A binder for this Sel1 repeat family protein from Magnetococcales has to satisfy a chemically mixed surface. Across a largely helical site, basic and acidic side chains lie among aromatic rings, prolines and other nonpolar groups. The problem is to cover the nonpolar patches while finding partners for the polar groups that lose their water in the process.

Target sequence: MKLRSLLLLAVLSFSAATEAGEAEHLRAQAEQGSRQAQFRLGELYFEGKEVAIDYAQALYWWRKAAEQNDPRAQNGVGTLYDHGKGVKKDYREAARWFRLAANQGHLMARRNLGWMHEKGQGFPVDRIKAYKWQMLAQMSRHPLAQPTLPLPCPLCDKLAKKMRPDEIAQARELALRWQPEDLEE

Starting design, a 63-residue minibinder: MTEEEEDNKERAEDILAELLFMKKTGEKPKIKIDPRDREAYKILYERGKKDPEIAELLKYFFE

The predicted pose of the binder on its target:
Amino acid sequence: MKLRSLLLLAVLSFSAATEAGEAEHLRAQAEQGSRQAQFRLGELYFEGKEVAIDYAQALYWWRKAAEQNDPRAQNGVGTLYDHGKGVKKDYREAARWFRLAANQGHLMARRNLGWMHEKGQGFPVDRIKAYKWQMLAQMSRHPLAQPTLPLPCPLCDKLAKKMRPDEIAQARELALRWQPEDLEE
Amino acid sequence: MTEEEEDNKERAEDILAELLFMKKTGEKPKIKIDPRDREAYKILYERGKKDPEIAELLKYFFE
């Protein structure tokens, strides 16, 4: 029996089951502590698939996965705080959750932090930090790229139009020497 | 227009710039739409109904 055939059968069987009752199946697993199920259940409530949109439930399940250090869920919780969905809008709390995911290399959380620093959401406007986080996001996309070579970064280029050359050089050095040691960075 | 609506339009332009750049350089990662970008992608899909270049770009990455 070919491994390819077993994998296809498993995918098809799972898909059929999830279309008929994915939310119920995921809830049982999520209640047992499954991080993946907690993340997926949060997605269902956020998107309104099989269940009505319920951002409080999305927050509840995503927070559980996020507390198990799931960077996708940490980014999701950050988004709920950023937009005030299911919880009172709080840019500082959003940034805290985005930073946890960003410290794990989560591409979109790094983009989100870059945006927040660029717009002054929860921070004073800081284009050096914005550039740093957008460059780190591109490094997440190309993890094997050498950090000393120019990385293509359209969002960095956008920021650079409003920055002095010394600010750009500083931002690039901060990105190249960045380490996930300090949640405050 | 609200601050949130202006932000989503700007995010849509940022996404468009990134997608155009990736297509031009031949990069084609599997893209999972971030929850924070959902409204921005809705803006892009609506624009694609009247802009064939945007429609083709979205098709290239998401089909």

All structures here are computed, as is the direction of every change in binding, and none has been checked by measurement.

In the starting model, the binder's first helix runs past target Trp115, Leu155 and Pro154, presenting acidic side chains to target Lys119, Lys158, Arg111 and Arg141. A loop leads to the second helix, whose opening residues reach target Phe46, Asp82 and Arg111. Each round makes one or more replacements in the baseline, the best design so far.

## Round 1: position 38

As long as p.Arg38Phe is included, the binder is predicted to outbind the starting design. Binder Arg38, in the second helix, lies against target Phe46 and hydrogen bonds to its backbone. Phenylalanine gives up that bond but rests against both Phe46 and Glu47, while binder Glu27 loses some contact with target His142. An aromatic ring probably covers this patch better than a flexible, charged chain does. Phe38 joins the baseline.

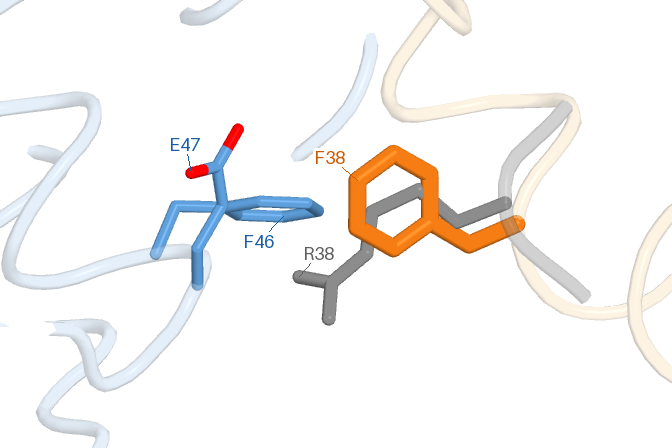
The p.Arg38Phe replacement beside target Phe46 and Glu47, with the old side chain in gray, the new one in orange and target residues in blue. These views use one predicted model apiece and draw its polar contacts as dashes; the text goes by what most predictions agree on, which may be fewer bonds.

## Round 2: positions 11 and 21

In the prediction, p.Arg11Tyr/p.Phe21Met makes binding much weaker. Both positions belong to the binder's first helix, where Arg11 lies against target Trp115 and Phe21 covers target Pro152 and Pro154. The variant cannot be placed reliably on the target, so its contacts are unknown. A rigid tyrosine ring may fit poorly beside Trp115, but either replacement could be responsible. Neither is kept.

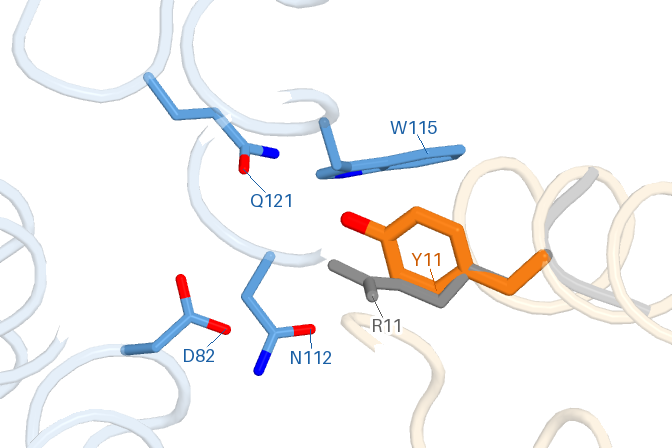
The p.Arg11Tyr replacement, laid onto the earlier design's pose, near target Asp82, Asn112, Trp115 and Gln121.

## Round 3: positions 11 and 14

Variant p.Arg11Tyr/p.Asp14Val, modelled against the target, shows a large loss in affinity. Again no dependable binding arrangement emerges. Binder Asp14 normally touches target Leu155 and forms a salt bridge with Lys158. Valine cannot supply that charge, and its branched side chain is less suited to a helix than many others. Tyr11 is common to this variant and the previous one, which casts suspicion on it without isolating its effect. The baseline stands.

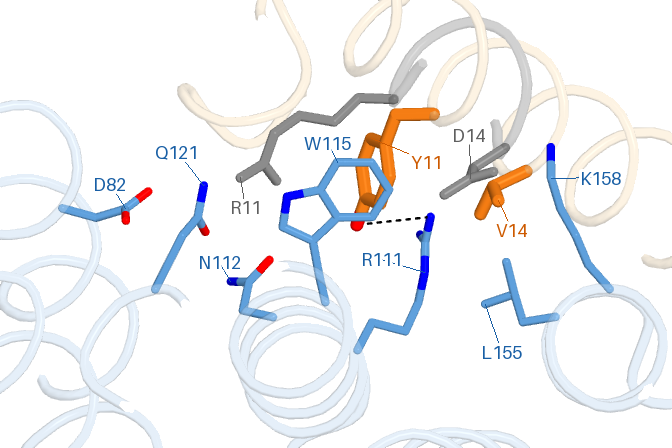
The p.Arg11Tyr/p.Asp14Val replacements, with target residues including Trp115, Leu155 and Lys158.

## Round 4: position 60

Once p.Tyr60Glu is made, the binder is expected to grip the target more loosely than the baseline does. Position 60 sits in the binder's third helix, and neither side chain makes lasting contact with the target. The one change seen elsewhere is a new hydrogen bond from binder Arg11 to target Asn112, so the contacts do not explain the loss. Tyr60 stays in the baseline.

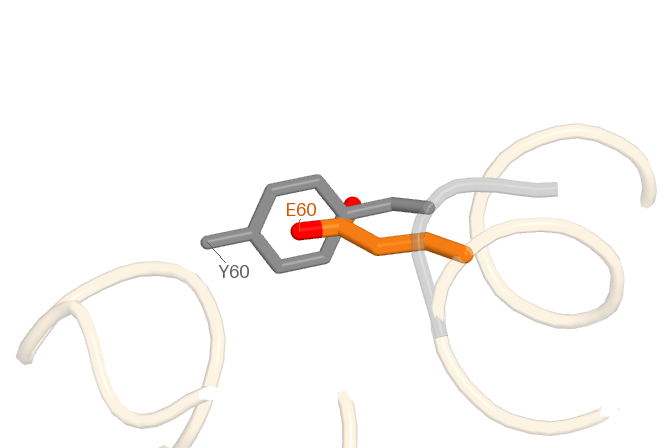
The p.Tyr60Glu replacement, with no target residue close enough to be drawn.

## Round 5: position 22

The binder bearing p.Met22Asp underperforms the baseline in the computed comparison. Binder Met22, in the first helix, only grazes target Arg141. Aspartate forms a salt bridge with it, and binder Glu27 regains its close contact with target His142.

An added ion pair need not repay its costs. Aspartate is hard to strip of water and favors a helix less than methionine does, and Arg141 already has a partner in binder Glu18. Any of these might account for the result, and Met22 is retained.

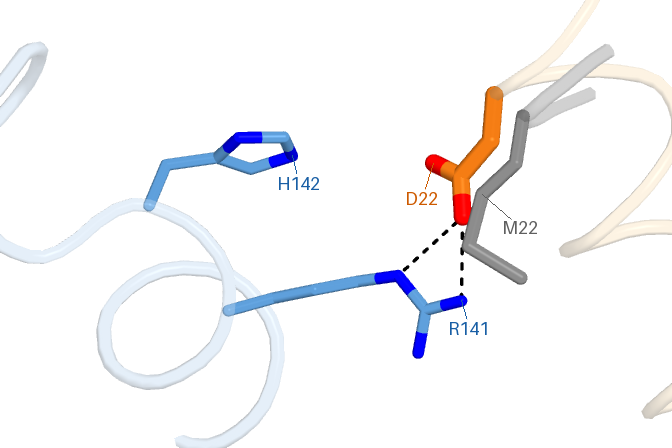
The p.Met22Asp replacement near target Arg141 and His142.

## Round 6: position 27

With p.Glu27Asp included, the binder is predicted to track the baseline closely. This binder loop residue hydrogen bonds to target His142 whether it is glutamate or aspartate. The carboxylate is preserved, and the loop can presumably accommodate a side chain that is one carbon shorter. With no clear gain, the baseline keeps Glu27.

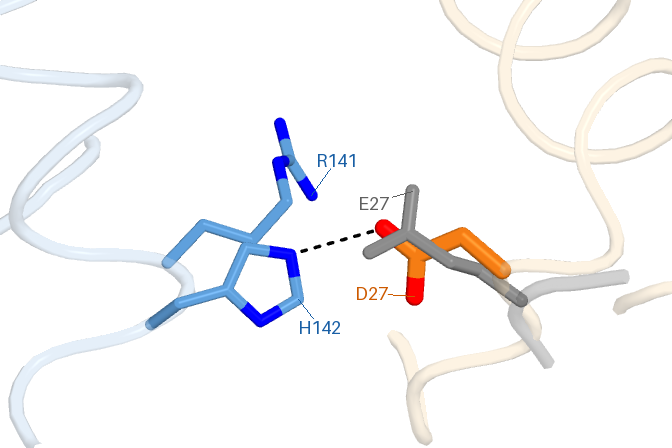
The p.Glu27Asp replacement near target Arg141 and His142.

## Round 7: position 37

Replacement p.Asp37Asn makes predicted binding far weaker. Binder Asp37, in the second helix, forms a salt bridge with target Arg111, whereas the asparagine variant has no trustworthy placement on the target. Asparagine is nearly the same size and can still hydrogen bond, but it is neutral. Because this replacement is made alone and changes so little else, it suggests that the negative charge facing Arg111 is important. Asp37 remains.

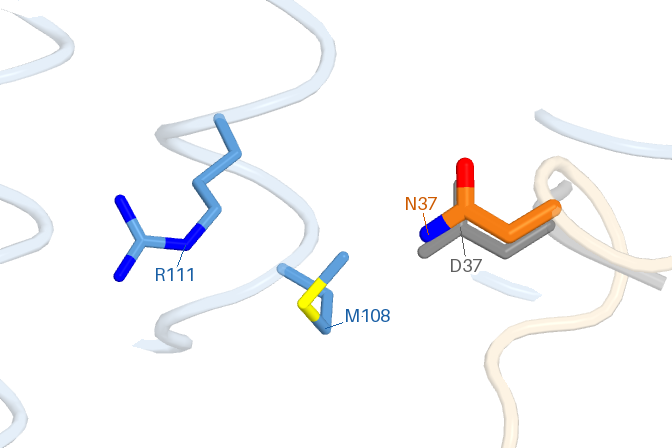
The p.Asp37Asn replacement near target Met108 and Arg111.

## Round 8: position 21

Variant p.Phe21His, assessed computationally against the target, shows essentially no change in affinity. Histidine lies against target Pro152 and Pro154 just as binder Phe21 does. A smaller, more polar ring serves about equally well, which suggests that these prolines do not require a strongly hydrophobic partner. The replacement is not adopted.

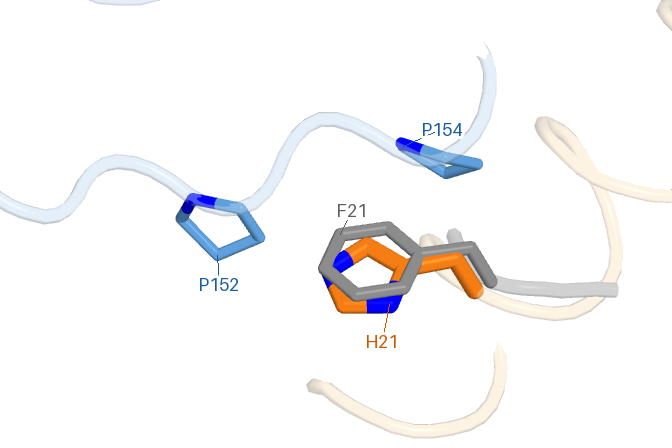
The p.Phe21His replacement beside target Pro152 and Pro154.

## Round 9: position 21

Once p.Phe21Ser is made, the modelled binder grips the target more tightly than the baseline does. Serine keeps the contact with target Pro154 and gives up the one with Pro152. Nearby, binder Met22 now settles against target Arg141, and binder Glu27 against His142.

One interpretation is that a ring at position 21, whether phenylalanine or histidine, holds this end of the helix a little away from the target, and that a small residue lets its neighbors approach. Ser21 is carried forward.

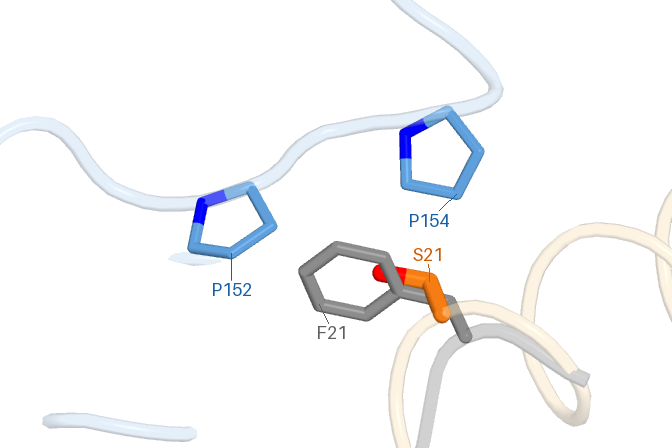
The p.Phe21Ser replacement beside target Pro152 and Pro154.

## Round 10: positions 18 and 27

The binder bearing p.Glu18Lys/p.Glu27Arg is predicted to fall far short of the baseline. Binder Glu18, in the first helix, pairs with target Arg111 and Arg141 and touches Pro154 and Leu155, while binder Glu27 engages target His142. Both charges are reversed, and the resulting complex is too uncertain to read. Repulsion from the target's arginines is a reasonable explanation, although the effects of the two replacements cannot be separated. Both are discarded.

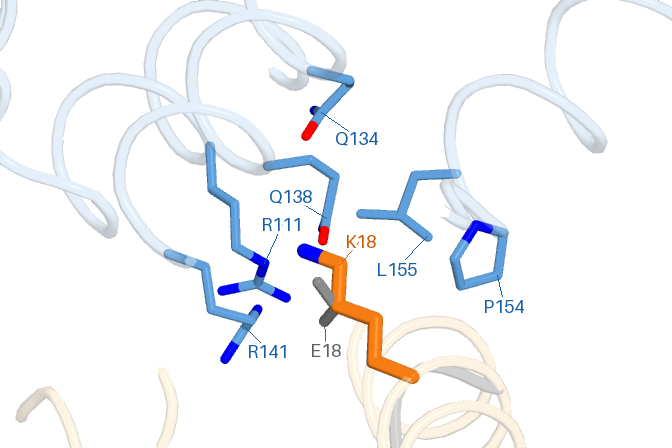
The p.Glu18Lys replacement, laid onto the earlier design's pose, among target residues including Arg111, Arg141, Pro154 and Leu155.

## Round 11: positions 11 and 60

As long as p.Arg11Met/p.Tyr60Glu is included, the binder is expected to outbind the baseline. Binder Met11 lies against target Trp115, as arginine did, and Glu60 stays clear of the target. In the second helix, binder Pro35 gains contact with target Trp62, and binder Arg36 with Trp115.

Methionine offers the tryptophan a flexible, nonpolar chain and removes a positive charge from the vicinity of Arg36. Since p.Tyr60Glu alone was unfavorable in round 4, Met11 is the likelier source of the gain. That round used an earlier baseline, however, and Met11 is never tested alone. Both replacements enter the baseline.

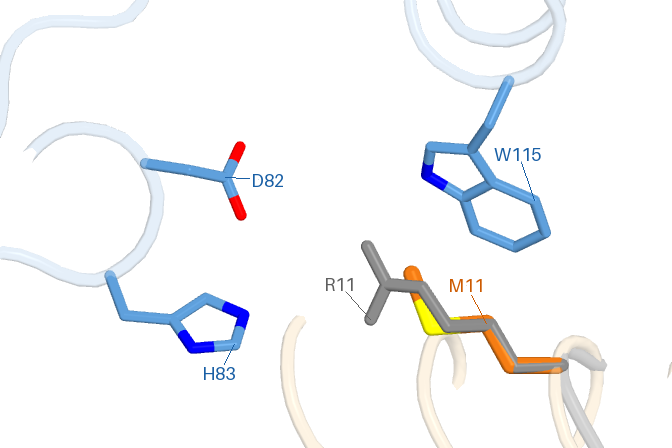
The p.Arg11Met replacement near target Asp82, His83 and Trp115.

## Round 12: position 34

By computation, p.Asp34Leu makes binding much weaker. Binder Asp34, in the loop just before the second helix, hydrogen bonds to target Asn75 and rests against Met108. Leucine cannot make that bond and only brushes target Phe46, Asn75 and Thr79. Binder Arg36 gains contact with target His83 but leaves Thr79, binder Phe38 leaves target Phe46, and binder Glu18 leaves target Pro154.

Aspartate often stabilizes the start of a helix, so it may help position this whole segment as well as supplying a polar contact. It stays in the baseline.

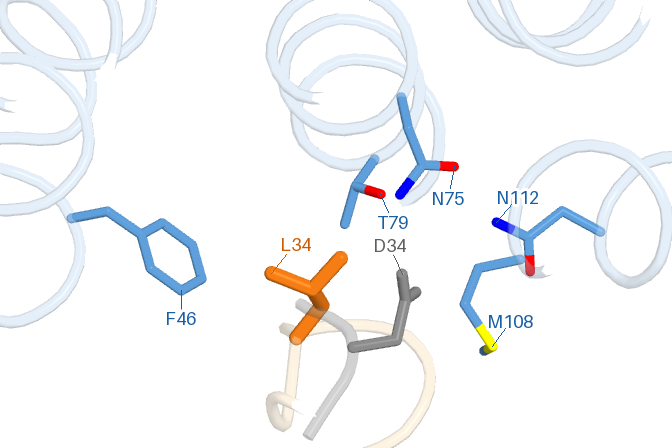
The p.Asp34Leu replacement among target Phe46, Asn75, Thr79, Met108 and Asn112.

## Round 13: positions 36 and 38

Variant p.Arg36Gln/p.Phe38Leu shows a large predicted loss in affinity. Binder Arg36 extends along target Thr79, Asn112 and Trp115, forming a salt bridge with Asp82 and a hydrogen bond to Gln121. Glutamine hydrogen bonds to Thr79, Asp82 and His83 and still touches Asn112, but it lacks the charge and no longer reaches Trp115 or Gln121.

Binder Leu38 keeps contact with target Phe46 but not Glu47. Salt bridges also disappear between binder Glu18 and target Arg111, and between binder Lys32 and target Glu43. The new hydrogen bonds apparently cannot offset these losses, though the cost cannot be assigned to one replacement. Neither is kept.

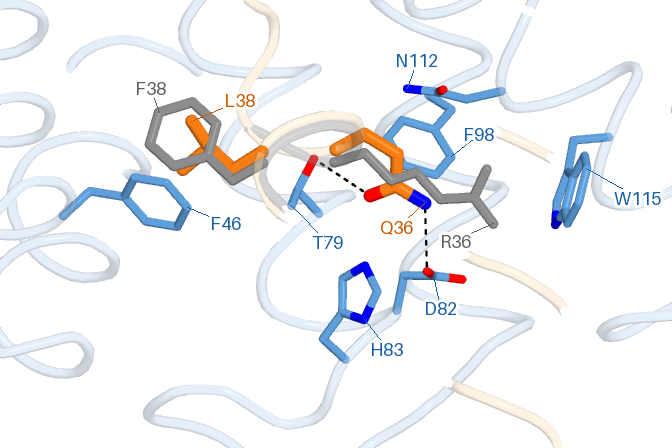
The p.Arg36Gln/p.Phe38Leu replacements, with target residues including Phe46, Thr79, Asp82, His83 and Trp115.

## Round 14: positions 34 and 38

Once p.Asp34Tyr/p.Phe38Ser is made, the binder is predicted to hold the target far more loosely than the baseline does. Binder Tyr34 lies against target Asn75, Thr79 and Met108 but lacks the hydrogen bond to Asn75. Binder Ser38 makes no sustained contact, giving up target Phe46 and Glu47, and binder Glu18 loses touch with target Pro154.

Binder Glu27 gains a salt bridge with target Arg141, and binder Arg36 gains a backbone hydrogen bond and close contact with target His83, but these do not appear to compensate. Both replacements plausibly contribute to the loss, and the baseline is unchanged.

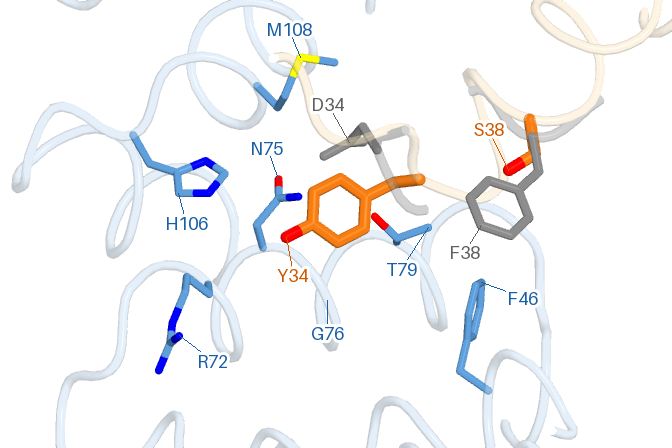
The p.Asp34Tyr/p.Phe38Ser replacements, with target residues including Phe46, Asn75, Thr79 and Met108.

## Round 15: positions 18 and 35

The binder bearing p.Glu18Tyr/p.Pro35Tyr performs far below the baseline in the prediction. Tyrosine at binder position 18 removes the charge that pairs with target Arg111 and Arg141. At position 35, it replaces a compact proline that opens the binder's second helix and nestles against target Phe46, Trp62 and Thr79. No reliable complex is obtained, so lost charge, crowding and an altered backbone all remain possible causes. Both replacements are dropped.

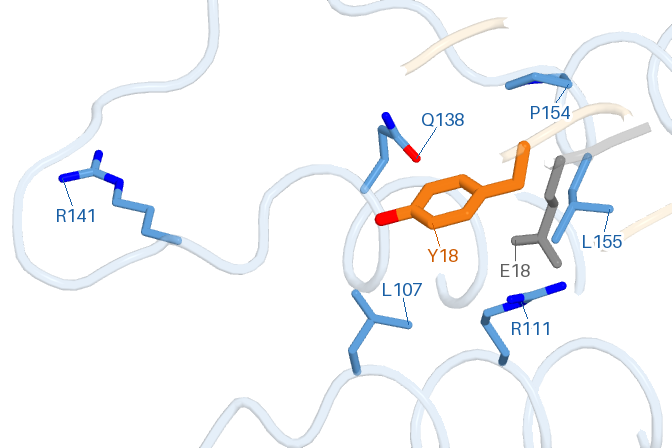
The p.Glu18Tyr replacement among target residues including Arg111, Arg141, Pro154 and Leu155.

## Round 16: positions 10 and 32

With p.Glu10Asn/p.Lys32Glu included, the binder is expected to underperform the baseline by a wide margin. Binder Glu10, in the first helix, touches target Trp115 and pairs with Lys119 and Lys158, despite the like charge of nearby Glu118. Binder Lys32, in the loop, pairs with target Glu43 and Glu47, despite nearby Arg40.

Each replacement would relieve a repulsion at the cost of salt bridges, and Glu32 would face acidic neighbors. That may be a poor trade, but the variant's position on the target is too uncertain to confirm it. The baseline stands.

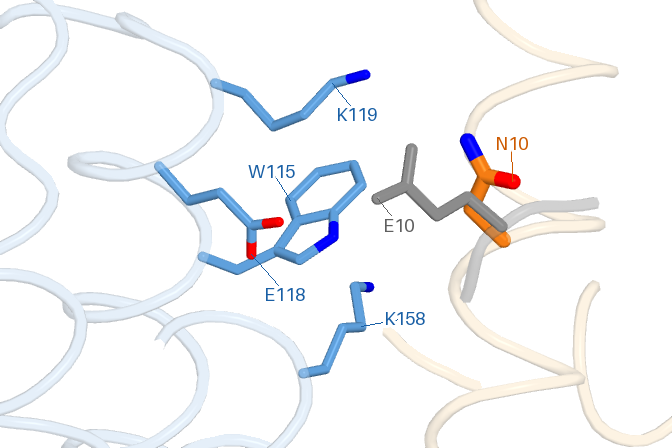
The p.Glu10Asn replacement near target Trp115, Glu118, Lys119 and Lys158.

## Round 17: positions 10 and 33

Replacement p.Glu10Asn/p.Ile33Val makes computed binding far weaker, again without a dependable model of the complex. Binder Ile33 is a loop residue with no persistent target contact, and valine is a conservative substitute. Together with round 16, this points toward the loss of Glu10 and its pairing with target Lys119 and Lys158. An effect of Val33 on the binder's own structure cannot be excluded. Neither replacement is adopted.

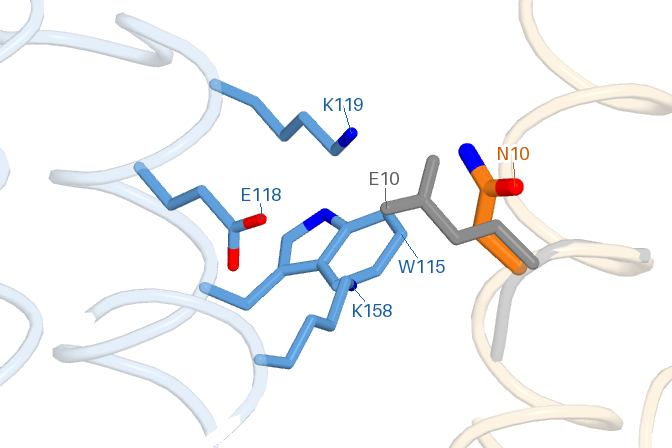
The p.Glu10Asn replacement, laid onto the earlier design's pose, near target Trp115, Glu118, Lys119 and Lys158.

## Round 18: position 18

Variant p.Glu18Phe, modelled against the target, shows a large loss in affinity. Binder Phe18 rests against target Arg141, but the salt bridges to Arg111 and Arg141 are gone, as are the contacts with Pro154 and Leu155. A new salt bridge from binder Glu27 to Arg141 does not make up the difference.

This round isolates position 18 and agrees with the lysine and tyrosine variants. The site appears to need a carboxylate that can engage the target's arginines, and Glu18 is retained.

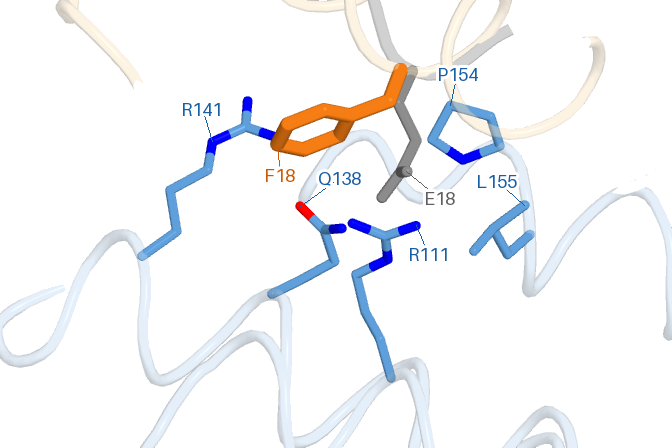
The p.Glu18Phe replacement among target Arg111, Gln138, Arg141, Pro154 and Leu155.

## The resulting design

The best design overall is the baseline set in round 11, which carries p.Arg11Met/p.Phe21Ser/p.Arg38Phe/p.Tyr60Glu. It is predicted to bind far better than the starting design, and its interface is modelled with confidence.

Final sequence: MTEEEEDNKEMAEDILAELLSMKKTGEKPKIKIDPRDFEAYKILYERGKKDPEIAELLKEFFE

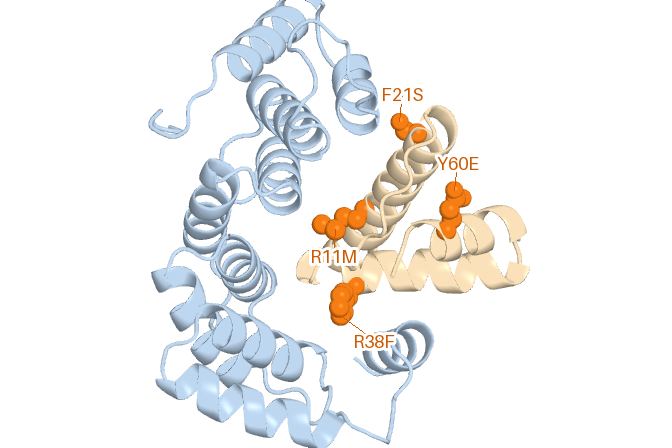
The whole final complex, with the target in pale blue, the binder in pale orange and the side chains that differ from the start as orange spheres.

## What the predictions favor

Above all, the predictions favor acidic binder residues opposite the target's basic ones. Single replacements support Glu18 facing target Arg111 and Arg141, and Asp37 facing Arg111. They also support Asp34, which hydrogen bonds to target Asn75. Evidence from paired replacements alone favors Glu10 and Asp14 by the target's lysines, Lys32 by target Glu43 and Glu47, a compact Pro35 by target Phe46 and Trp62, and Arg36 reaching to target Asp82. Either acidic side chain serves at binder position 27, beside target His142.

Around these polar contacts, the models favor side chains of suitable size: phenylalanine at binder position 38 against target Phe46, a small serine at 21 beside target Pro154, and probably methionine at 11 against target Trp115. Glu60 is present without any demonstrated benefit of its own.

The changes to avoid are neutralizing or reversing the established charge pairs, putting large nonpolar residues at binder positions 18 or 34, and possibly placing tyrosine at 11. Extra contact is no guarantee on this surface, where a new salt bridge at position 22 lowers predicted affinity and removing a ring at position 21 raises it.